Engineer: The target is a DUF861 domain-containing protein from Comamonas, possibly a single domain of it: MPAVTASAPFSTAPAAPTAPVKLVRIDPSDLSQARSGQPSRPLRGDTTYKTLDVFSGNGGKANAGVWEATAGAFRSHIQGYIEFCHIVEGSCRLVDPDGSVHHFQAGDSFVLPDGFSGHWEVDERVKKVFVTTDVDAPAAA

The starting design is an 83-residue minibinder: ERERERERERERGKRELLERLRRVIDILEEKAGEGDISDPGQAYVRLKNYAAGLAERFPELRDSPTIKELLERLRRIVELVEQ

Predicted structure:
């Protein structure tokens, strides 16, 4: 059997892309190009955010960047995605819907799953690196 | 037959992804009425990126009136809650 007669069509090596795909650095040290934001209805204080949007991939379904918040308390509603958070500076608390309080500081990581509906508490400031990925079907409201 | 089945599957996939965008914007619109959007700017960027990805996957959507309307609704939601 001439198994090699189809070698060219059986080559599974894709054509090299026109430009190589490179890693993307997330550098939390410089937020000068970050966009500003704020919660629409804070629970306490006057929290402001800075968000550096660093990466968007998988057709807009995966996003990554750096986020920093000032003192205050504000709601967190995760709808249509999940979010991995890694705290790089400062500290915060995350409060679950049942009132459980979780403390995080630099070096800590956590995930906010689709449907999470709790809040953040920040005494001074907190900075995180985050990655979000969209879910196939958002949680029903 | 096989070609028709692939076309139906592609069209279904397109509709499902469009309906996902609509549903998320509907939810955000409801939460905006209650003053309950935690980061409106992030929501806008995320959903704009999603819509751009749809247009890459389904080029016929690049000038879609449906997507334009949905993004305009989203822009108005963000403007309302950031006042």
């Amino acid at each position: 059997m001439p198994a090699v007669t189809a070698s060219a069509p059986f080559s599974t090596a894709p054509a090299a892309p026109t430009a190589p795909v490179k890693l993307v650095r997330i550098d939390p040290s410089d937020l000068s190009q970050a966009r500003s934001g704020q919660p629409s209805r804070p629970l306490r204080g006057d929290t402001t955010y800075k968000t550096l949007d660093v990466f968007s991939g998988n057709g807009g379904k995966a996003n990554a960047g750096v986020w920093e918040a000032t003192a205050g308390a504000f709601r967190s509603h995760i709808q249509g995605y999940i979010e991995f958070c890694h705290i790089v500076e400062g500290s915060c608390r995350l409060v679950d819907p049942d009132g459980s309080v979780h403390h995080f500081q630099a070096g800590d990581s956590f995930v906010l799953p689709d449907g999470f509906s709790g809040h953040w508490e920040v005494d001074e400031r907190v900075k995180k690196v985050f990655v979000t990925t969209d879910v196939d079907a958002p949680a029903a409201a | 037959e096989r070609e028709r089945e692939r076309e139906r599957e592609r069209e279904r996939g397109k509709r499902e992804l469009l309906e996902r965008l609509r549903r998320v914007i509907d939810i955000l619109e409801e939460k905006a009425g209650e003053g309950d959007i935690s980061d409106p700017g992030q929501a806008y960027v995320r959903l704009k990126n999603y819509a751009a990805g749809l247009a890459e996957r389904f080029p016929e959507l690049r000038d879609s009136p449906t997507i334009k309307e949905l993004l305009e609704r989203l822009r108005r939601i963000v403007e309302l809650v950031e006042q």

Where does it sit?

Analyst: It lies across target strands and their neighboring loops, mainly using its first two helices and the loop between them. All structures and binding outcomes here are computational estimates, and none has been measured.

Engineer: The first candidate changes binder valine 24 to tyrosine, serine 38 to alanine and alanine 43 to glutamine. What happens?

Analyst: Only the loop's Ser38 starts with a steady contact, a backbone hydrogen bond to target Tyr49. The calculation favors this candidate, which becomes the current lead. Tyr24 meets target Gly80 and hydrogen-bonds to the Val135 backbone, Ala38 nestles against target Phe74 and Ser76, and Gln43 hydrogen-bonds to target Tyr81. Any of these could contribute.

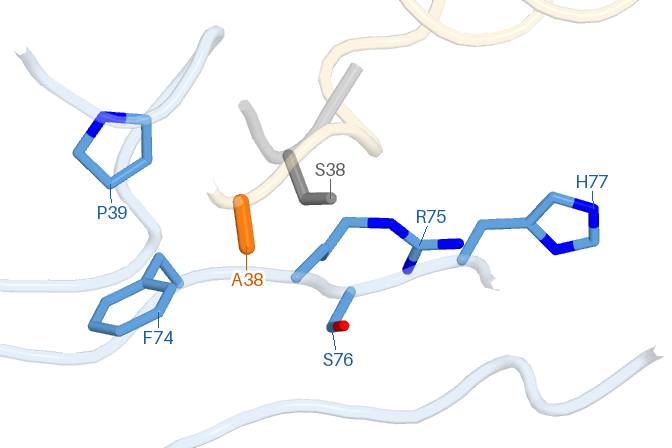
Serine 38 to alanine, with the old side chain gray, the new one orange, and target residues including Phe74 and Ser76 blue. These views use one predicted model apiece and draw its polar contacts as dashes; the text goes by what most predictions agree on, which may be fewer bonds.

Engineer: What about arginine 20 to alanine, aspartate 36 to glutamine and alanine 38 to proline?

Analyst: Arg20 and Asp36 form salt bridges with target Asp136 and Arg75, while Ala38 touches target Phe74 and Ser76. The set is strongly disfavored, and no reliable pose emerges. Lost charge pairs or a proline-constrained loop may be responsible.

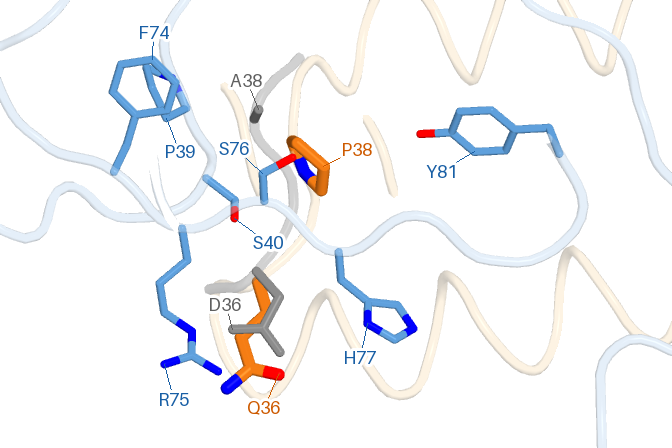
Alanine 38 to proline and aspartate 36 to glutamine, overlaid on the lead's pose near target Phe74 and Arg75.

Engineer: And tyrosine 24 to arginine, glutamine 42 to lysine and arginine 46 to tyrosine?

Analyst: Tyr24 contacts target Gly80 and Val135. In helix 2, Gln42 touches target Phe130, and Arg46 pairs with target Asp134. Affinity is expected to fall sharply. The binder cannot be confidently placed, perhaps partly because that salt bridge is gone.

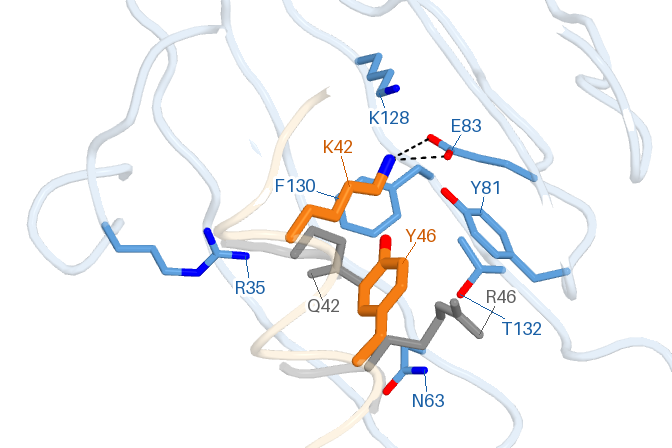
Arginine 46 to tyrosine and glutamine 42 to lysine, near target Tyr81 and Phe130.

Engineer: How about isoleucine 27 to glutamine, alanine 38 to glycine and aspartate 39 to alanine?

Analyst: Ile27 rests on target Gln79, and Ala38 on target Phe74 and Ser76. The loop's Asp39 pairs with target Arg35 and hydrogen-bonds to target Tyr49 and Thr51. This candidate is disfavored. Gln27 keeps its partner, but Gly38 and Ala39 only graze the target, and backbone bonds to target Ser40 and Arg41 are lost, suggesting a loosened loop.

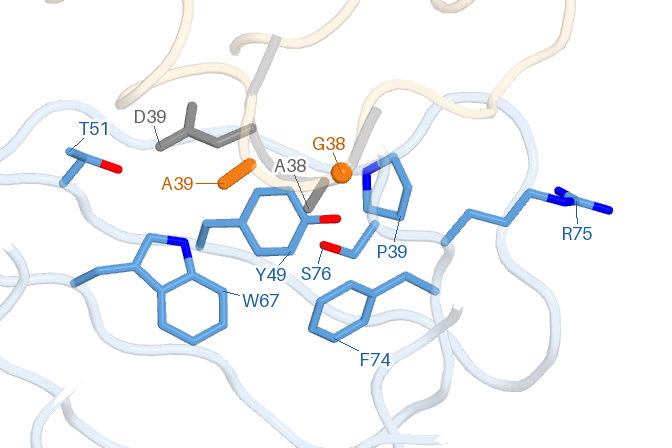
Alanine 38 to glycine and aspartate 39 to alanine, near target Tyr49 and Ser76.

Engineer: Take tyrosine 24 to alanine, isoleucine 37 to phenylalanine and alanine 38 to aspartate.

Analyst: Tyr24 bonds to target Val135, Ile37's backbone bonds to target Ser40, and Ala38 meets target Phe74 and Ser76. The substitutions are expected to reduce affinity. Ala24 loses steady contact, Phe37 keeps the backbone bonds, and Asp38 reaches target His77 as the pose shifts. That shift or the missing tyrosine could explain it.

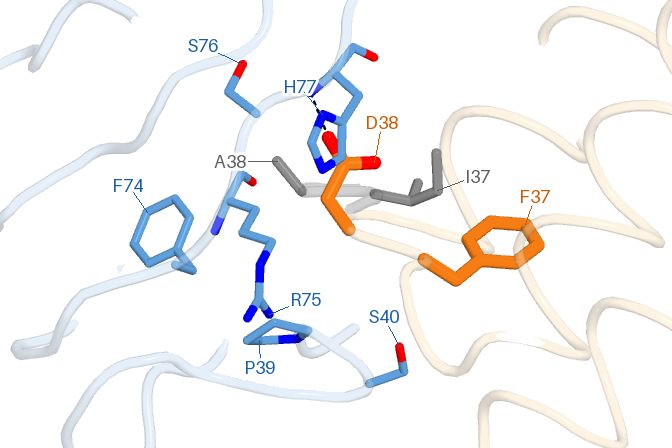
Alanine 38 to aspartate and isoleucine 37 to phenylalanine, near target Ser40 and His77.

Engineer: What of isoleucine 27 to glycine, aspartate 39 to tryptophan and valine 45 to methionine?

Analyst: The originals contact target Gln79, Arg35 and Asp53, respectively. The calculation heavily disfavors the change and finds no dependable pose. Tryptophan cannot reproduce aspartate's polar network, and glycine may weaken helix 1.

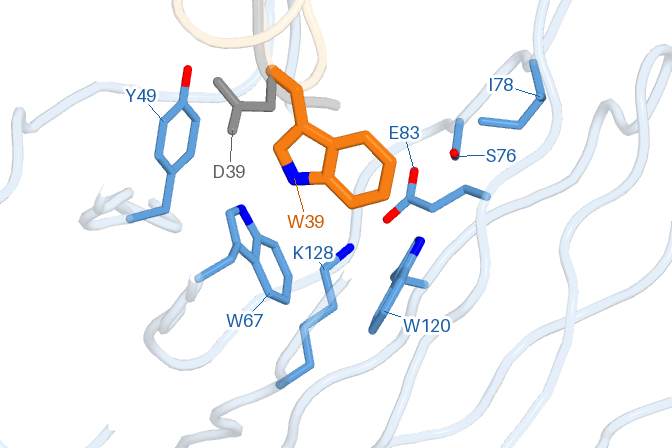
Aspartate 39 to tryptophan, overlaid on the lead's pose near target Tyr49 and Trp67.

Engineer: And lysine 31 to leucine, aspartate 39 to asparagine and valine 81 to leucine?

Analyst: Lys31 lies against target His77, Asp39 pairs with target Arg35, and Val81 in helix 3 touches target Ser40. A large loss of affinity is expected, with placement uncertain. Asparagine keeps aspartate's shape, so charge may matter, though the two leucines cloud that inference.

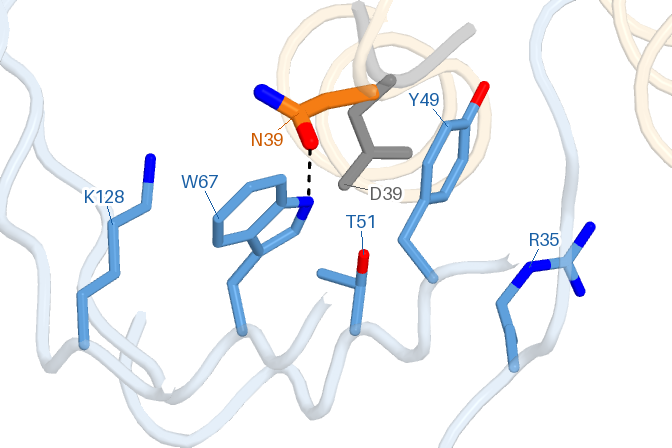
Aspartate 39 to asparagine, near target Arg35, Tyr49 and Thr51.

Engineer: Consider lysine 31 to tyrosine, glutamine 42 to asparagine and asparagine 49 to serine.

Analyst: Lys31 and Gln42 touch target His77 and Phe130, while Asn49 hydrogen-bonds to target Ser56 and Asn63. This is strongly disfavored. No trustworthy pose results, but the shorter helix 2 side chains might fail to reach their partners.

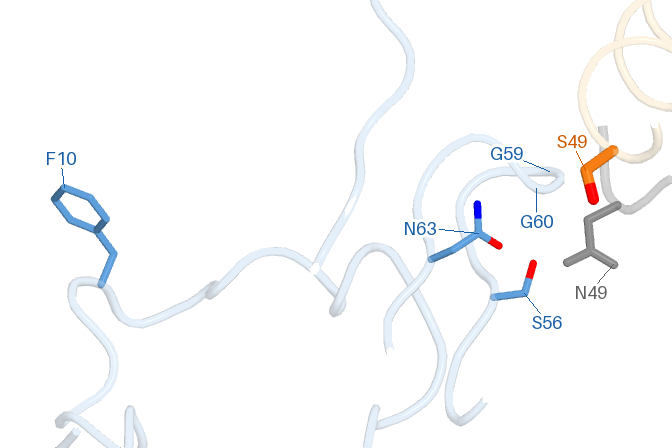
Asparagine 49 to serine, near target Ser56 and Asn63.

Engineer: How do glycine 41 to glutamine, glutamine 43 to leucine and alanine 52 to asparagine fare?

Analyst: Along helix 2, Gly41 brushes target Arg35 and Tyr49, Gln43 bonds to target Tyr81, and Ala52 has no steady partner. Expected affinity drops greatly, and the pose is unresolved. Leucine forfeits the hydrogen bond, and Gln41 may crowd the interface.

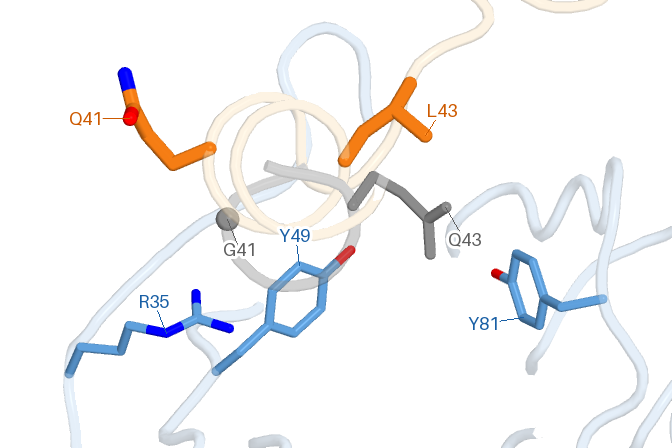
Glycine 41 to glutamine and glutamine 43 to leucine, near target Arg35, Tyr49 and Tyr81.

Engineer: What about arginine 20 to tryptophan, isoleucine 37 to alanine and aspartate 39 to methionine?

Analyst: Arg20 and Asp39 pair with target Asp136 and Arg35, and Ile37's backbone holds target Ser40. The candidate is heavily disfavored and lacks a convincing pose, plausibly because two salt bridges disappear together.

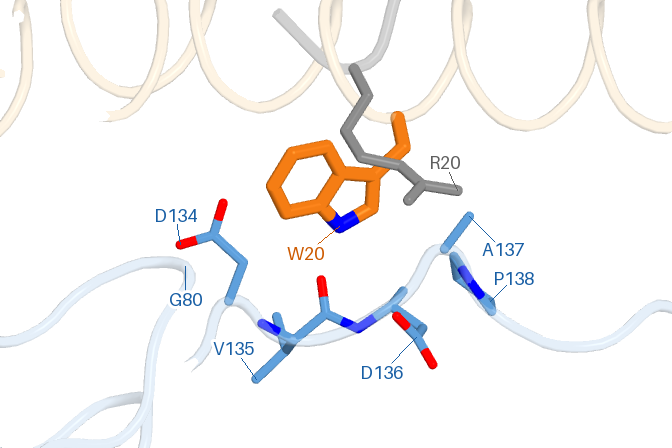
Arginine 20 to tryptophan, near target Asp136 and Pro138.

Engineer: And arginine 23 to glutamine alone?

Analyst: Arg23, in helix 1, only skims target Pro138. The substitution is expected to enhance affinity and joins the current lead. Gln23 has no steady partner, and binder Asp36 loses its packing against target Arg75, so the contacts don't explain the gain.

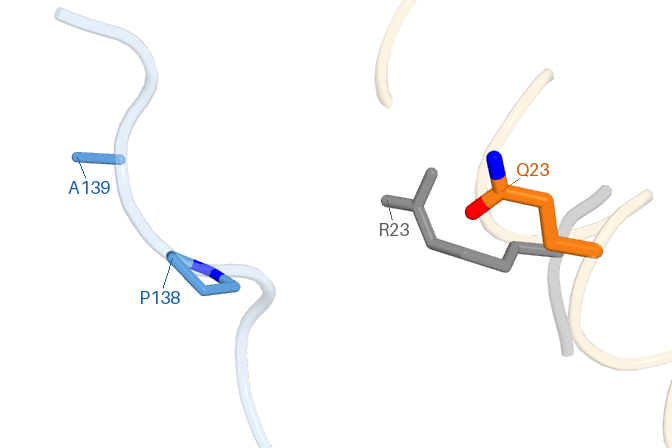
Arginine 23 to glutamine, near target Pro138 and Ala139.

Engineer: Take aspartate 39 to leucine, alanine 52 to isoleucine and glutamate 56 to proline.

Analyst: Asp39 engages target Arg35, Tyr49 and Thr51, Ala52 lacks a steady contact, and Glu56 grazes target Thr12. The calculation strongly disfavors this set, leaving no reliable pose. Leucine cannot make those polar bonds, and proline may distort helix 2.

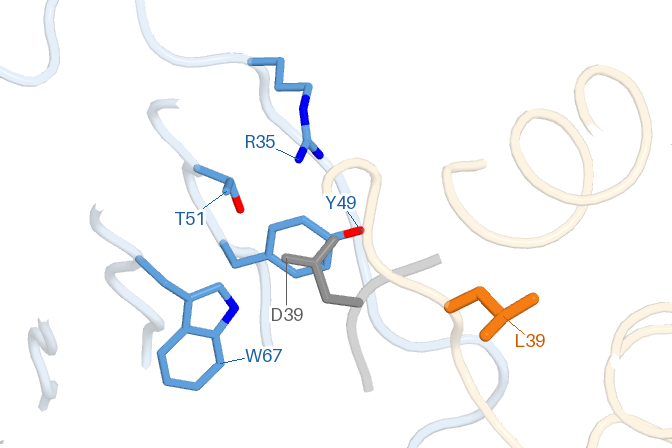
Aspartate 39 to leucine, overlaid on the lead's pose near target Arg35 and Tyr49.

Engineer: What of arginine 20 to glycine, aspartate 36 to glutamate and alanine 38 to lysine?

Analyst: Arg20 now touches target Ala137, Asp36 pairs with target Arg75, and Ala38 sits against target Phe74 and Ser76. Much weaker affinity is expected. Placement is uncertain, but lysine is probably too large for alanine's niche.

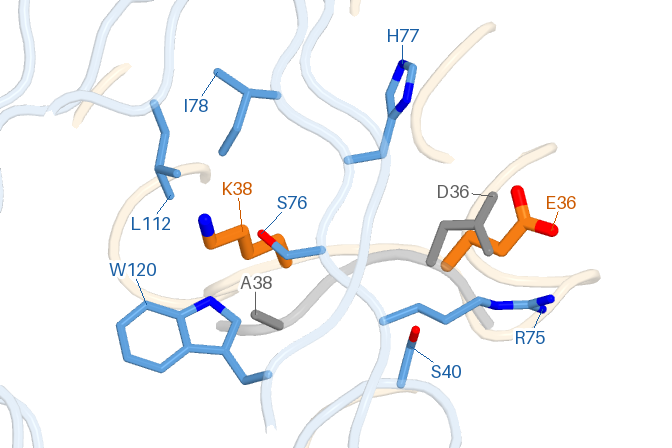
Alanine 38 to lysine and aspartate 36 to glutamate, overlaid on the lead's pose near target Arg75 and Ser76.

Engineer: And glutamine 42 to valine, arginine 46 to leucine and glutamate 82 to leucine?

Analyst: Gln42 meets target Phe130, Arg46 engages target Tyr81 and Asp134, and Glu82 hydrogen-bonds to target Tyr49. The trio is sharply disfavored, without a credible pose. Hydrophobic replacements likely leave the polar partners unsatisfied.

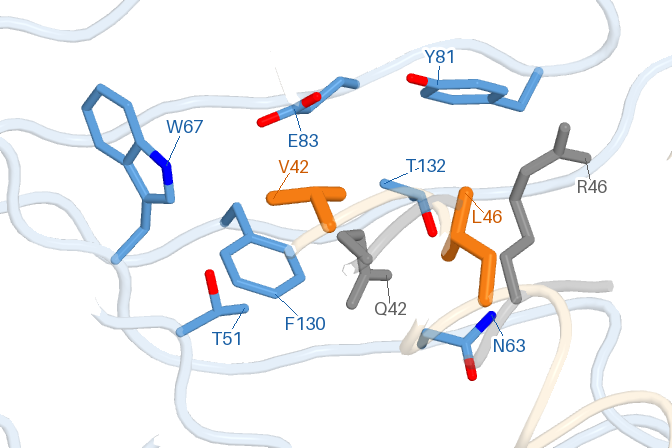
Arginine 46 to leucine and glutamine 42 to valine, near target Tyr81 and Phe130.

Engineer: How about glycine 33 to glutamate, asparagine 49 to histidine and tyrosine 50 to glutamate?

Analyst: Gly33's backbone bonds to target Arg41, Asn49 bonds to target Ser56 and Asn63, and Tyr50 leans on target Lys61. These are expected to reduce affinity greatly. Glu33 has no steady contact, His49 loses the bond to target Ser56, and Glu50 approaches target Asp134. Lost bonds and charge repulsion may both contribute.

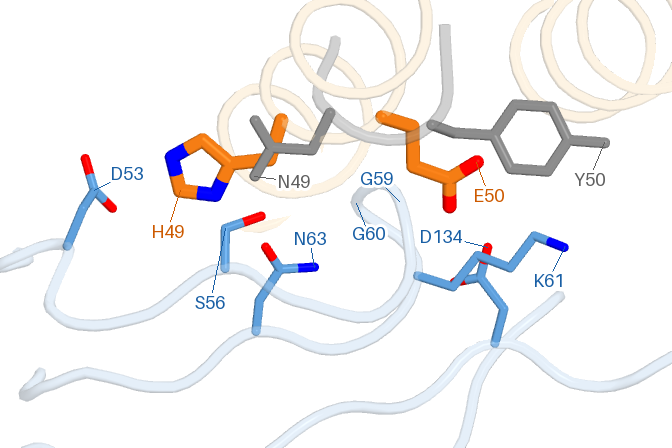
Asparagine 49 to histidine and tyrosine 50 to glutamate, near target Ser56, Lys61 and Asp134.

Engineer: And valine 81 to alanine?

Analyst: Val81 touches target Ser40. Expected affinity is essentially unchanged, so the current lead keeps valine. Alanine makes the same contact, suggesting the extra bulk matters little.

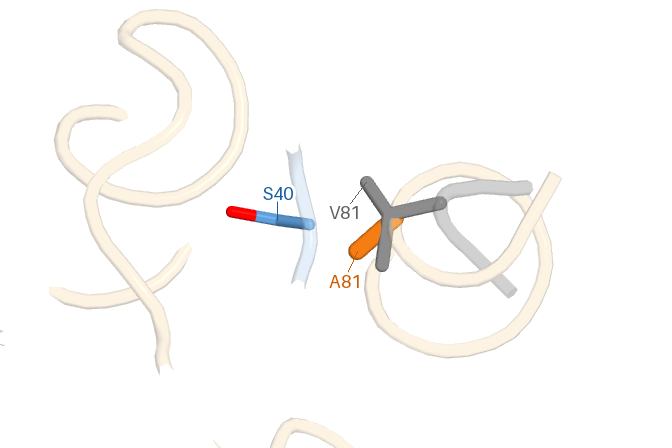
Valine 81 to alanine, beside target Ser40.

Engineer: Consider lysine 31 to asparagine, glutamate 34 to lysine and valine 45 to threonine.

Analyst: Lys31 and Val45 rest on target His77 and Asp53, and Glu34's backbone bonds to target Arg75. The calculation favors the set, making it the current lead. Asn31 hydrogen-bonds to target His77 and Gln79, Lys34's backbone bonds to target Arg41, and Thr45 stays on target Asp53. Binder Arg20 also regains its salt bridge, and Gln23 meets target Pro138. The added polar bonds may help, but no substitution is isolated.

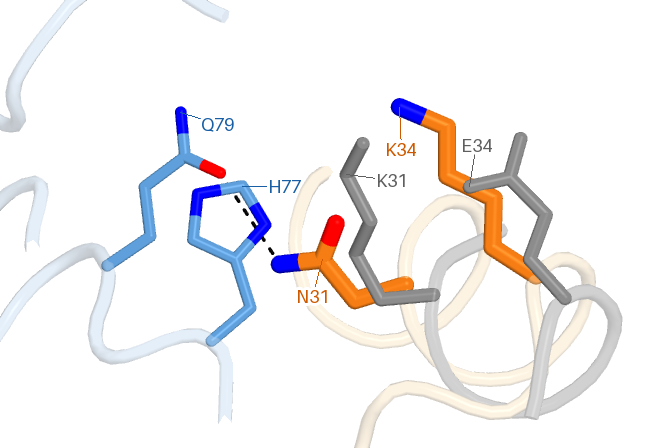
Lysine 31 to asparagine and glutamate 34 to lysine, with target His77 and Gln79.

Engineer: What about arginine 20 to alanine, glutamine 43 to alanine and tyrosine 50 to phenylalanine?

Analyst: The originals engage target Asp136, Tyr81 and Lys61, respectively. This candidate is strongly disfavored. Phe50 preserves its packing while both alanines lose their partners, so they are the likelier cause.

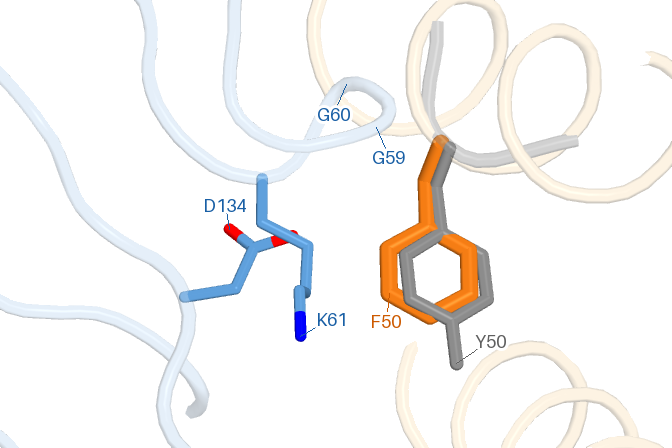
Tyrosine 50 to phenylalanine, near target Gly60 and Lys61.

Engineer: And glutamine 23 to arginine, alanine 38 to serine and threonine 45 to valine?

Analyst: Gln23 touches target Pro138, Ala38 meets target Phe74 and Ser76, and Thr45 rests on target Asp53. Affinity is expected to drop steeply. Val45 keeps its contact, Ser38 trades target Phe74 for a bond to the His77 backbone, and Arg23 merely brushes target Ala137. Binder Arg20 and Tyr24 also lose contacts nearby, suggesting a looser hold on the target's tail.

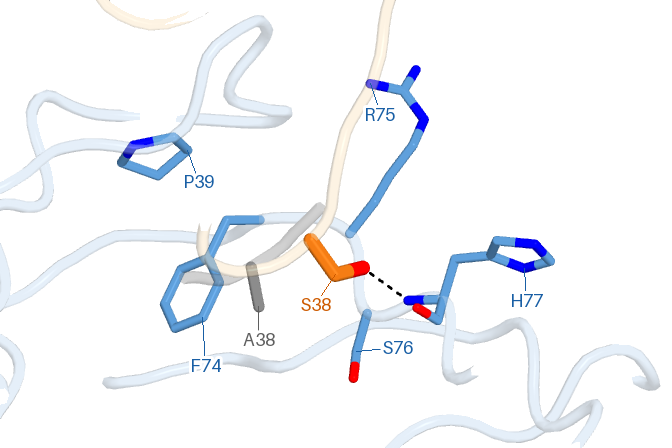
Alanine 38 to serine, near target Phe74, Ser76 and His77.

Engineer: Which design comes out best?

Analyst: The current lead, carrying the new Gln23, Tyr24, Asn31, Lys34, Ala38, Gln43 and Thr45. The calculation strongly favors it over the start, and its predicted interface is confident: ERERERERERERGKRELLERLRQYIDILEENAGKGDIADPGQQYTRLKNYAAGLAERFPELRDSPTIKELLERLRRIVELVEQ

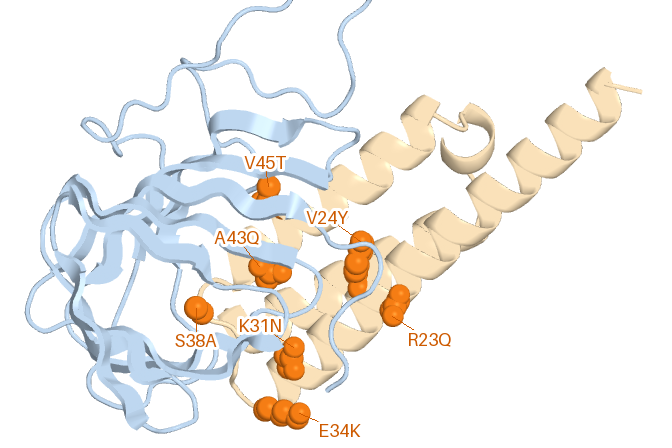
The final complex, with the target pale blue, the binder pale orange, and side chains that differ from the start as orange spheres.

Engineer: So what does this target want from a binder?

Analyst: The predictions favor a closely fitted loop, with backbone bonds to target Ser40, a small alanine at 38, and aspartates at 36 and 39 facing target Arg75 and Arg35. On helix 1, they favor Arg20 opposite target Asp136, glutamine over arginine at 23, Tyr24 reaching target Val135, and Asn31 bonding to target His77 and Gln79. On helix 2, they favor Gln43 against target Tyr81, Arg46 paired with target Asp134, and Asn49 bridging target Ser56 and Asn63.

Most of this is inferred from grouped substitutions, but the predictions argue against stripping those charges and hydrogen bonds, enlarging position 38, or placing an acid near target Asp134.